# Designing a minibinder against a bacterial sugar phosphotransferase

The target is a protein-N(Pi)-phosphohistidine–sugar phosphotransferase from Lactobacillaceae, possibly just one domain of the full protein. The site is a largely hydrophobic surface of strands, loops and short helices, with polar and charged side chains around it.

Target sequence: MGLFGLGKKKITETIYAPVNGKLKTLENVNDPVFAQKLMGDGFGVVPAQGNIYSPVEGIITSVFKTKHALGLKTSNGLEVMVHMGLDTVELAGKPFEILVEEGDKVKVQTPIAKMDLEQVRLAKKDTIILTIITNTADKIDSSSLSVENNADLKNGSKVMEAKLK

Starting minibinder, 84 residues: DEERRAIIAALRDFYRIFKRAKEEGLSEDETAARLKEALDRNPEVREEAPSLYAFILHLIEKRAVEGFFGADVDEDEQFAPYDR

In silico complex, binder last:
Amino acid sequence: MGLFGLGKKKITETIYAPVNGKLKTLENVNDPVFAQKLMGDGFGVVPAQGNIYSPVEGIITSVFKTKHALGLKTSNGLEVMVHMGLDTVELAGKPFEILVEEGDKVKVQTPIAKMDLEQVRLAKKDTIILTIITNTADKIDSSSLSVENNADLKNGSKVMEAKLK
Amino acid sequence: DEERRAIIAALRDFYRIFKRAKEEGLSEDETAARLKEALDRNPEVREEAPSLYAFILHLIEKRAVEGFFGADVDEDEQFAPYDR
């Protein structure tokens, strides 16, 4: 390579907290599908309040029919799902207000949804907000969390660094 | 255990079906149809893993399956920890 510096720059993308609350590493999520990363790498936040913000800069790619989840895509091609609560698909969208549409450009901390925490708790469902890189196997070389399990977070705090392949 | 093994077996099937569809040069519609048929054959995914079921169904309906199932990974190595 010599003095010309043909070294490759690894692309790193930061994923931010979508809500105020406490961090949960995936292995501490009470759902084996998420905990075993069958849907991808990521993290959870036990929400202190129900205002949900974009964890990345990108474009809204999907709004799930039952409104419990949103899909986003970053400029580097990461596909990110924000999944609100556990087993909340069966609530048929009742606790959720979606503030964005497919095709919308968002930045970190753009409001994307509202979740009625009381309604979810009355239905005896876990309120945890999951941020999952659904194309982890395709795109991610490695990742790390910059915060510990149970750390207090504000929305927009850095949580995960993802190094792309 | 038995429920977990069934979910993992279904995921292996979905992975293989996608890979075969791509090797055969099938369209997105044809690929989605094969994945939908496989999803319907595995009621255990819907019953035991409703979040995963809803996610896979959503990907099929949106024709957005490649990001999740199109990874160039060794499926035996990826799923080996879960086969026991």

Every structure and outcome here came from prediction, and nobody measured binding.

In the starting model, the binder's helix 4 lay across the site, with F55 against target M39, F64, M81 and T134. Helices 1 and 6 met target Q36 and L38. Each candidate was compared with the reference, meaning the best design so far. Mutations always refer to the binder.

## Helix 4 and the Q36–L38 edge

The first candidate was I7->Y/H58->Y. In the reference, I7 only grazed target L38, while H58 hydrogen-bonded to target S62 and rested against S62 and F64. The pair was predicted to be strongly deleterious, and no reliable binding pose emerged. Both replacements were bulkier and may have crowded the interface, but neither could be singled out.

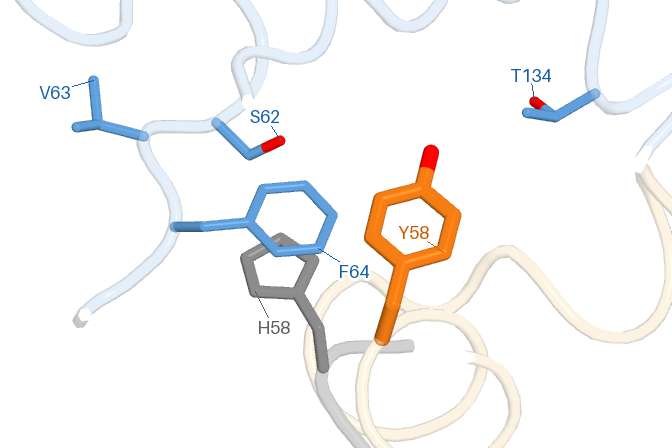
H58->Y laid onto the earlier design's pose near target S62, V63, F64 and T134, with the old side chain gray, the new one orange and target residues blue. Each close-up shows one of several predicted models, with close polar atoms joined by dashes; a bond that most other predictions lack is treated as absent in the text.

R4->Q/A49->Y changed a helix 1 arginine that hydrogen-bonded to and lay against target Q36, plus a loop alanine that brushed target V33. The prediction was deleterious. Q4 preserved both interactions with Q36, but Y49 found no lasting partner. Nearby, binder P50 picked up target E90, while S51 lost target F34 and H58 stopped packing against target S62. A small shift of helix 4 may have been the cost.

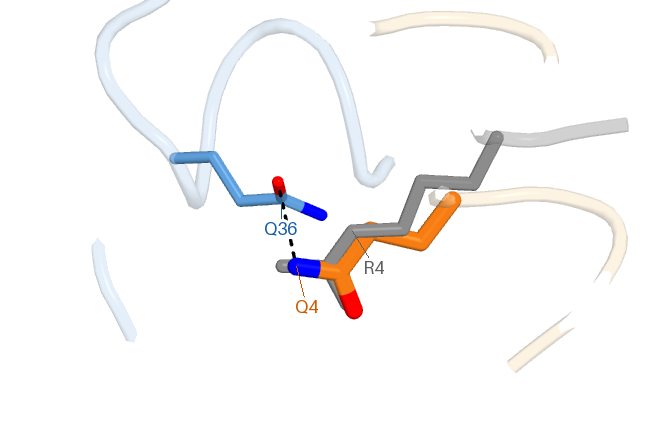
R4->Q beside target Q36.

Next came A71->F/Y82->L. Loop residue A71 had sat against target A137 and D138. Y82, in helix 6, had hydrogen-bonded to the backbone of target Q36 and leaned on Q36 and L38. This combination was predicted to be deleterious. F71 made only glancing contact with D138, and L82 retained just L38. Leucine has no hydroxyl to offer a backbone, and phenylalanine may have been too large for the loop's perch, so either could have contributed.

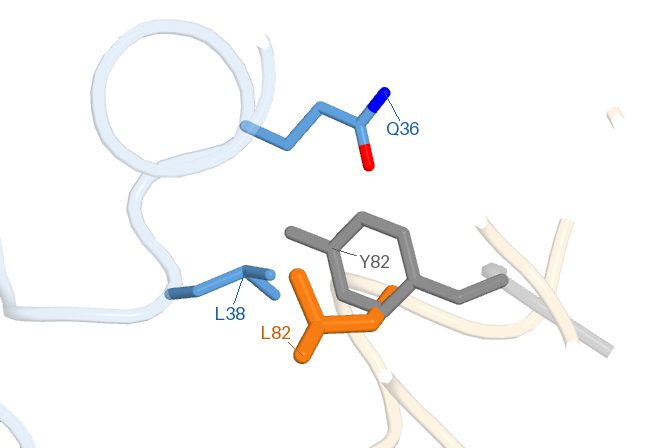
Y82->L near target Q36 and L38, with the old binder laid onto the new pose.

## The M39 patch and its neighbors

L52->V/F55->H/G67->P/V73->I reached the middle of the interface, where L52 touched target M39 and F55 covered M39, F64, M81 and T134. G67 skimmed target E79, T134, N135 and D138, and V73 skimmed A137. The modelled effect was severely deleterious, leaving no trustworthy pose. Histidine plausibly suited the greasy patch poorly, although valine's shorter reach and a proline inside helix 5 were also suspects.

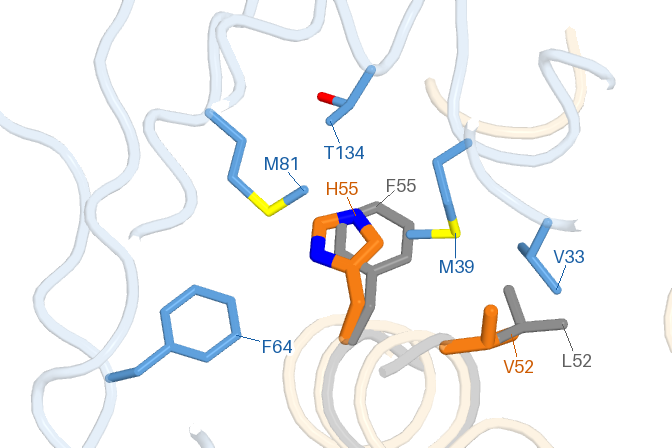
F55->H and L52->V with target V33, M39, F64, M81 and T134.

R4->S/L11->Y/H58->M/F68->L altered the partners of target Q36 (R4), L38 (L11), S62 and F64 (H58), and M39 (F68). Together they were predicted to be strongly deleterious. S4 kept a hydrogen bond to Q36 without the packing, and M58 kept its packing without the hydrogen bond. L68 left M39 and only brushed target T134 and A137. Y11 stayed on L38 and added a bond to its backbone, but that gain apparently could not offset the losses.

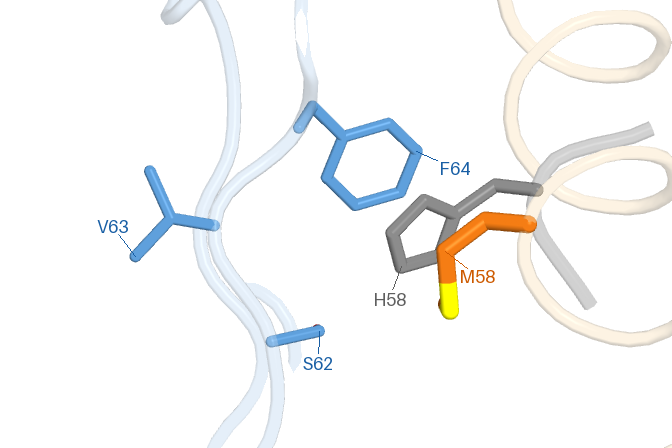
H58->M alongside target S62, V63 and F64.

H58->I/Y82->F replaced the side chains that hydrogen-bonded to target S62 and to the backbone of target Q36. The predicted effect was heavily deleterious, and the binder could not be placed with confidence. Neither replacement can form a side-chain hydrogen bond, so removing polar anchors on two sides of the site was a plausible cause.

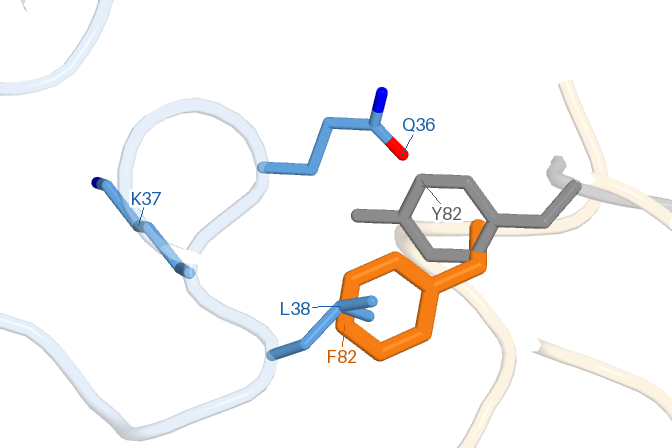
Y82->F laid onto the earlier design's pose, near target Q36, K37 and L38.

A49->Y/G67->Q enlarged two small residues that had only light contacts, A49 with target V33 and G67 with target E79, T134, N135 and D138. It was predicted to be deleterious. Yet Y49 now rested on V33 and Q67 on E79, while binder I7 and V73 settled against target L38 and D138, respectively. The added contacts did not explain the result.

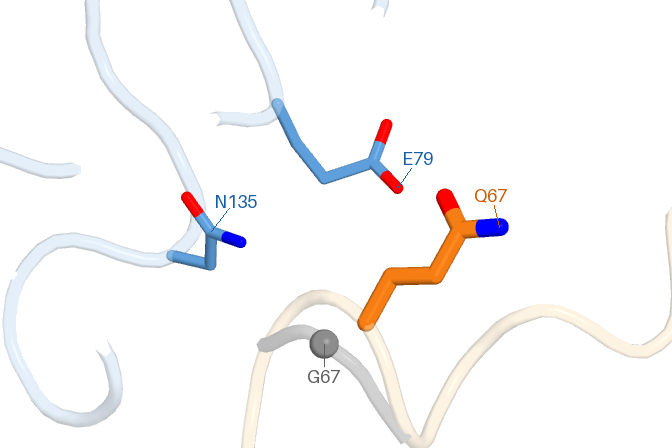
G67->Q near target E79 and N135.

## Around H83 and A137

In S51->D/A64->S, the helix 4 serine had lain against target F34, and the helix 5 alanine had no persistent target contact. The pair was predicted to be beneficial and became the reference. D51 held on to F34, packed against target H83, and hydrogen-bonded to H83 and the backbone of target D87. S64 remained away from the target, making D51 the likelier contributor, though it was not tested alone. A carboxylate is a good hydrogen-bond acceptor, which may have outweighed the like charges of nearby target D31 and D87.

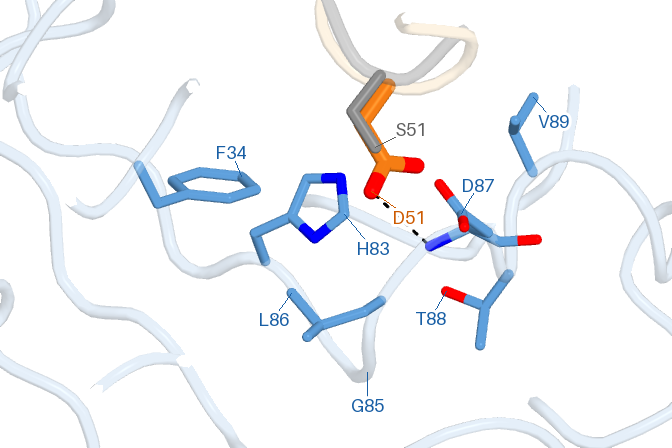
S51->D among target F34, H83, G85, L86, D87, T88 and V89.

F14->M/E37->A/V65->Y/Q78->M mostly involved residues off the interface. Only Q78 reached the target, lightly, at A137. This set also proved beneficial in the prediction and was carried forward as the new reference. M78 packed against A137, a natural pairing of nonpolar side chains, while the other new residues made no lasting target contact. Binder V73 gained target D138 as A71 withdrew from A137 and D138, and binder D72 came close to the like-charged D138. R4 also recovered its hydrogen bond to target Q36. Better packing near A137 may have helped, but so might changes within the binder's own fold.

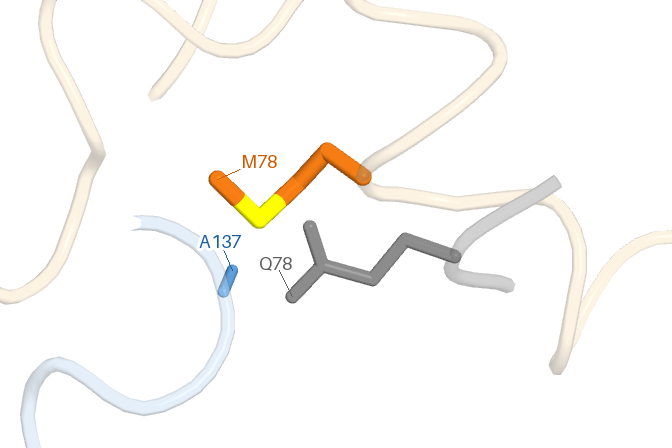
Q78->M next to target A137.

## The aromatic contacts and the S62–F64 strand

F55->L/F68->A/E77->L/Y82->F changed the central phenylalanine and F68, both of which touched target M39. It also changed E77, which in this reference formed a salt bridge with target K165, and Y82, which lay on target L38 and bonded to the backbone of Q36 and K37. The result was predicted to be strongly deleterious. L55 retained M39, F64 and M81 but lost target T134, and A68 no longer reached M39. L77 left the target, and F82 packed against Q36 and L38 without hydrogen bonds. Thinner hydrophobic coverage and missing polar links probably added up.

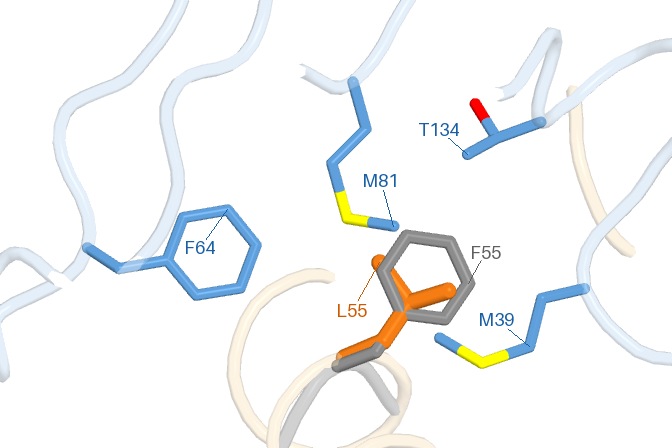
F55->L against target M39, F64, M81 and T134.

H58->N/E66->D paired a change at the histidine facing target S62 and F64 with one at a helix 5 glutamate that had no stable target partner. It was predicted to be neutral, so the reference stayed. N58 kept the hydrogen bond to S62 and the contact with F64, though it no longer packed against S62. D66 remained off the interface. Asparagine's compact polar amide seemed a reasonable stand-in for the histidine ring.

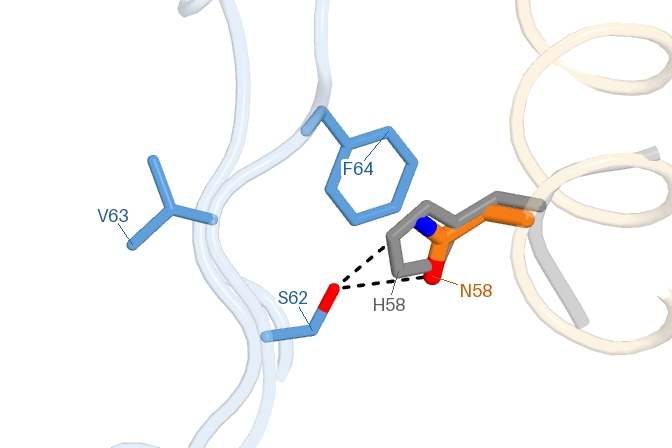
H58->N near target S62, V63 and F64.

I7->V/A49->I/L52->Q/Y82->Q followed. I7 and A49 had grazed target L38 and V33, respectively. L52 had rested on target V33 and M39, and Y82 had held the Q36–L38 edge. The computed outcome was deleterious. I49 packed on V33, and Q52 kept its predecessor's partners while adding target F34 and a hydrogen bond to target D31. However, V7 and Q82 both lost touch with the target, and R4 stopped packing against Q36. Loosening that edge, or placing a polar group on the hydrophobic patch, may have cost more than the new contacts returned.

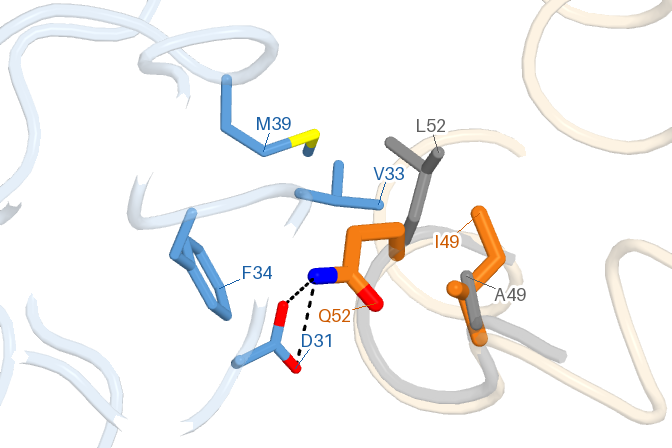
L52->Q and A49->I with target D31, V33, F34 and M39.

E44->V/H58->N combined a helix 3 position that lacked steady target contact with the histidine on target S62 and F64. The prediction came out neutral. V44 stayed clear of the target, and N58 touched F64 but this time made no hydrogen bond to S62. That particular bond therefore looked dispensable, and size or polarity may have mattered more.

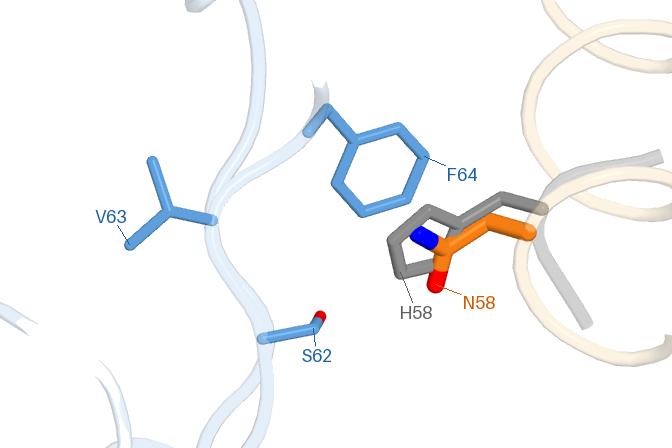
H58->N shown with target S62, V63 and F64.

H58->N/V73->I changed the same histidine along with the loop valine lying against target A137 and D138. These mutations were predicted to be neutral too. N58 bonded to S62 and touched F64, while I73 merely brushed A137. Binder A71 returned to A137 and D138, and D72 moved away from D138, but F55 lost target F64 and E77 lost its salt bridge. The gains and losses may have roughly cancelled.

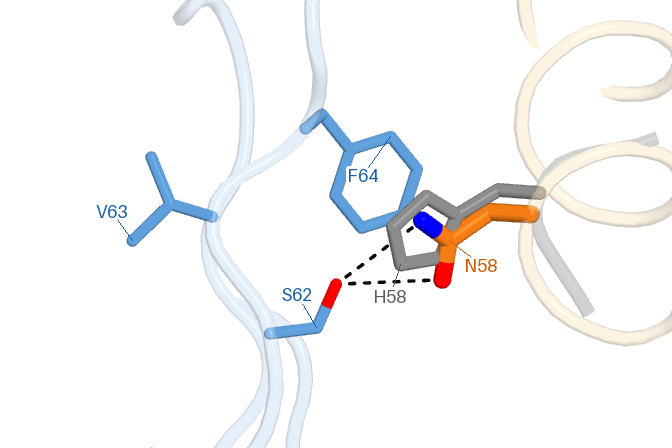
H58->N facing target S62, V63 and F64.

## Helices 1 and 4

R4->A/L11->N/D51->Y/F55->L altered the helix 1 contacts with target Q36 and L38, the aspartate against target F34, H83 and the D87 backbone, and the phenylalanine on the central patch. It was predicted to be severely deleterious, with no dependable pose. Several anchors were probably disrupted at once, so no single mutation could be blamed.

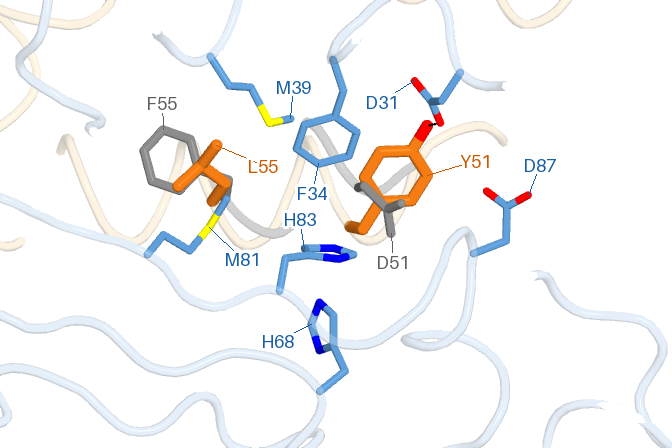
D51->Y and F55->L with target D31, F34, M39, H68, M81, H83 and D87.

## What the target favors

The best design overall carried F14->M/E37->A/S51->D/A64->S/V65->Y/Q78->M. It was predicted to be a large improvement on the start, with a confidently modelled interface.

Final sequence: DEERRAIIAALRDMYRIFKRAKEEGLSEDETAARLKAALDRNPEVREEAPDLYAFILHLIEKRSYEGFFGADVDEDEMFAPYDR

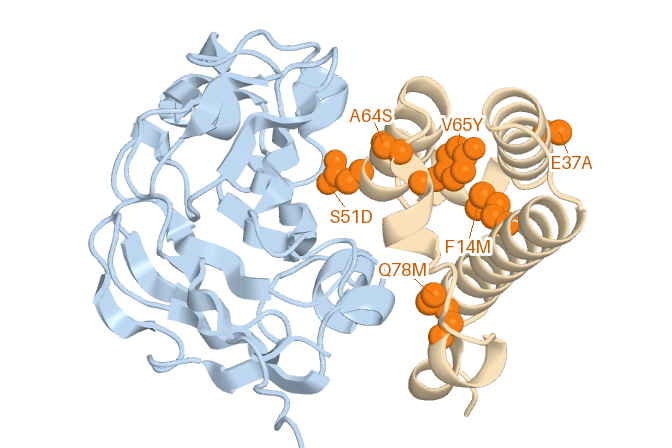
The whole final complex, with the target pale blue, the binder pale orange and side chains that differ from the start as orange spheres.

Because mutations came in groups, the lessons for individual positions are inferences. The predictions favor a hydrophobic center, with binder F55 over target M39, F64, M81 and T134, supported by L52 and F68 on M39. Beside it, they favor aspartate at binder position 51, accepting hydrogen bonds around target H83 and the D87 backbone. Binder position 58 appears to suit a compact polar residue, histidine or asparagine, against target F64.

At the edges, the favored arrangement has binder Y82 bonding to the target's Q36–K37 backbone, R4 on target Q36 and L11 on target L38. Nonpolar M78 and V73 cover target A137, while binder K62 and E77 form salt bridges with target E102 and K165, respectively.

The predictions argue against shrinking F55 or F68, replacing Y82, putting tyrosine, methionine or isoleucine at 58, or enlarging A49. Every candidate containing one of those changes fared worse, even when it gained contacts elsewhere.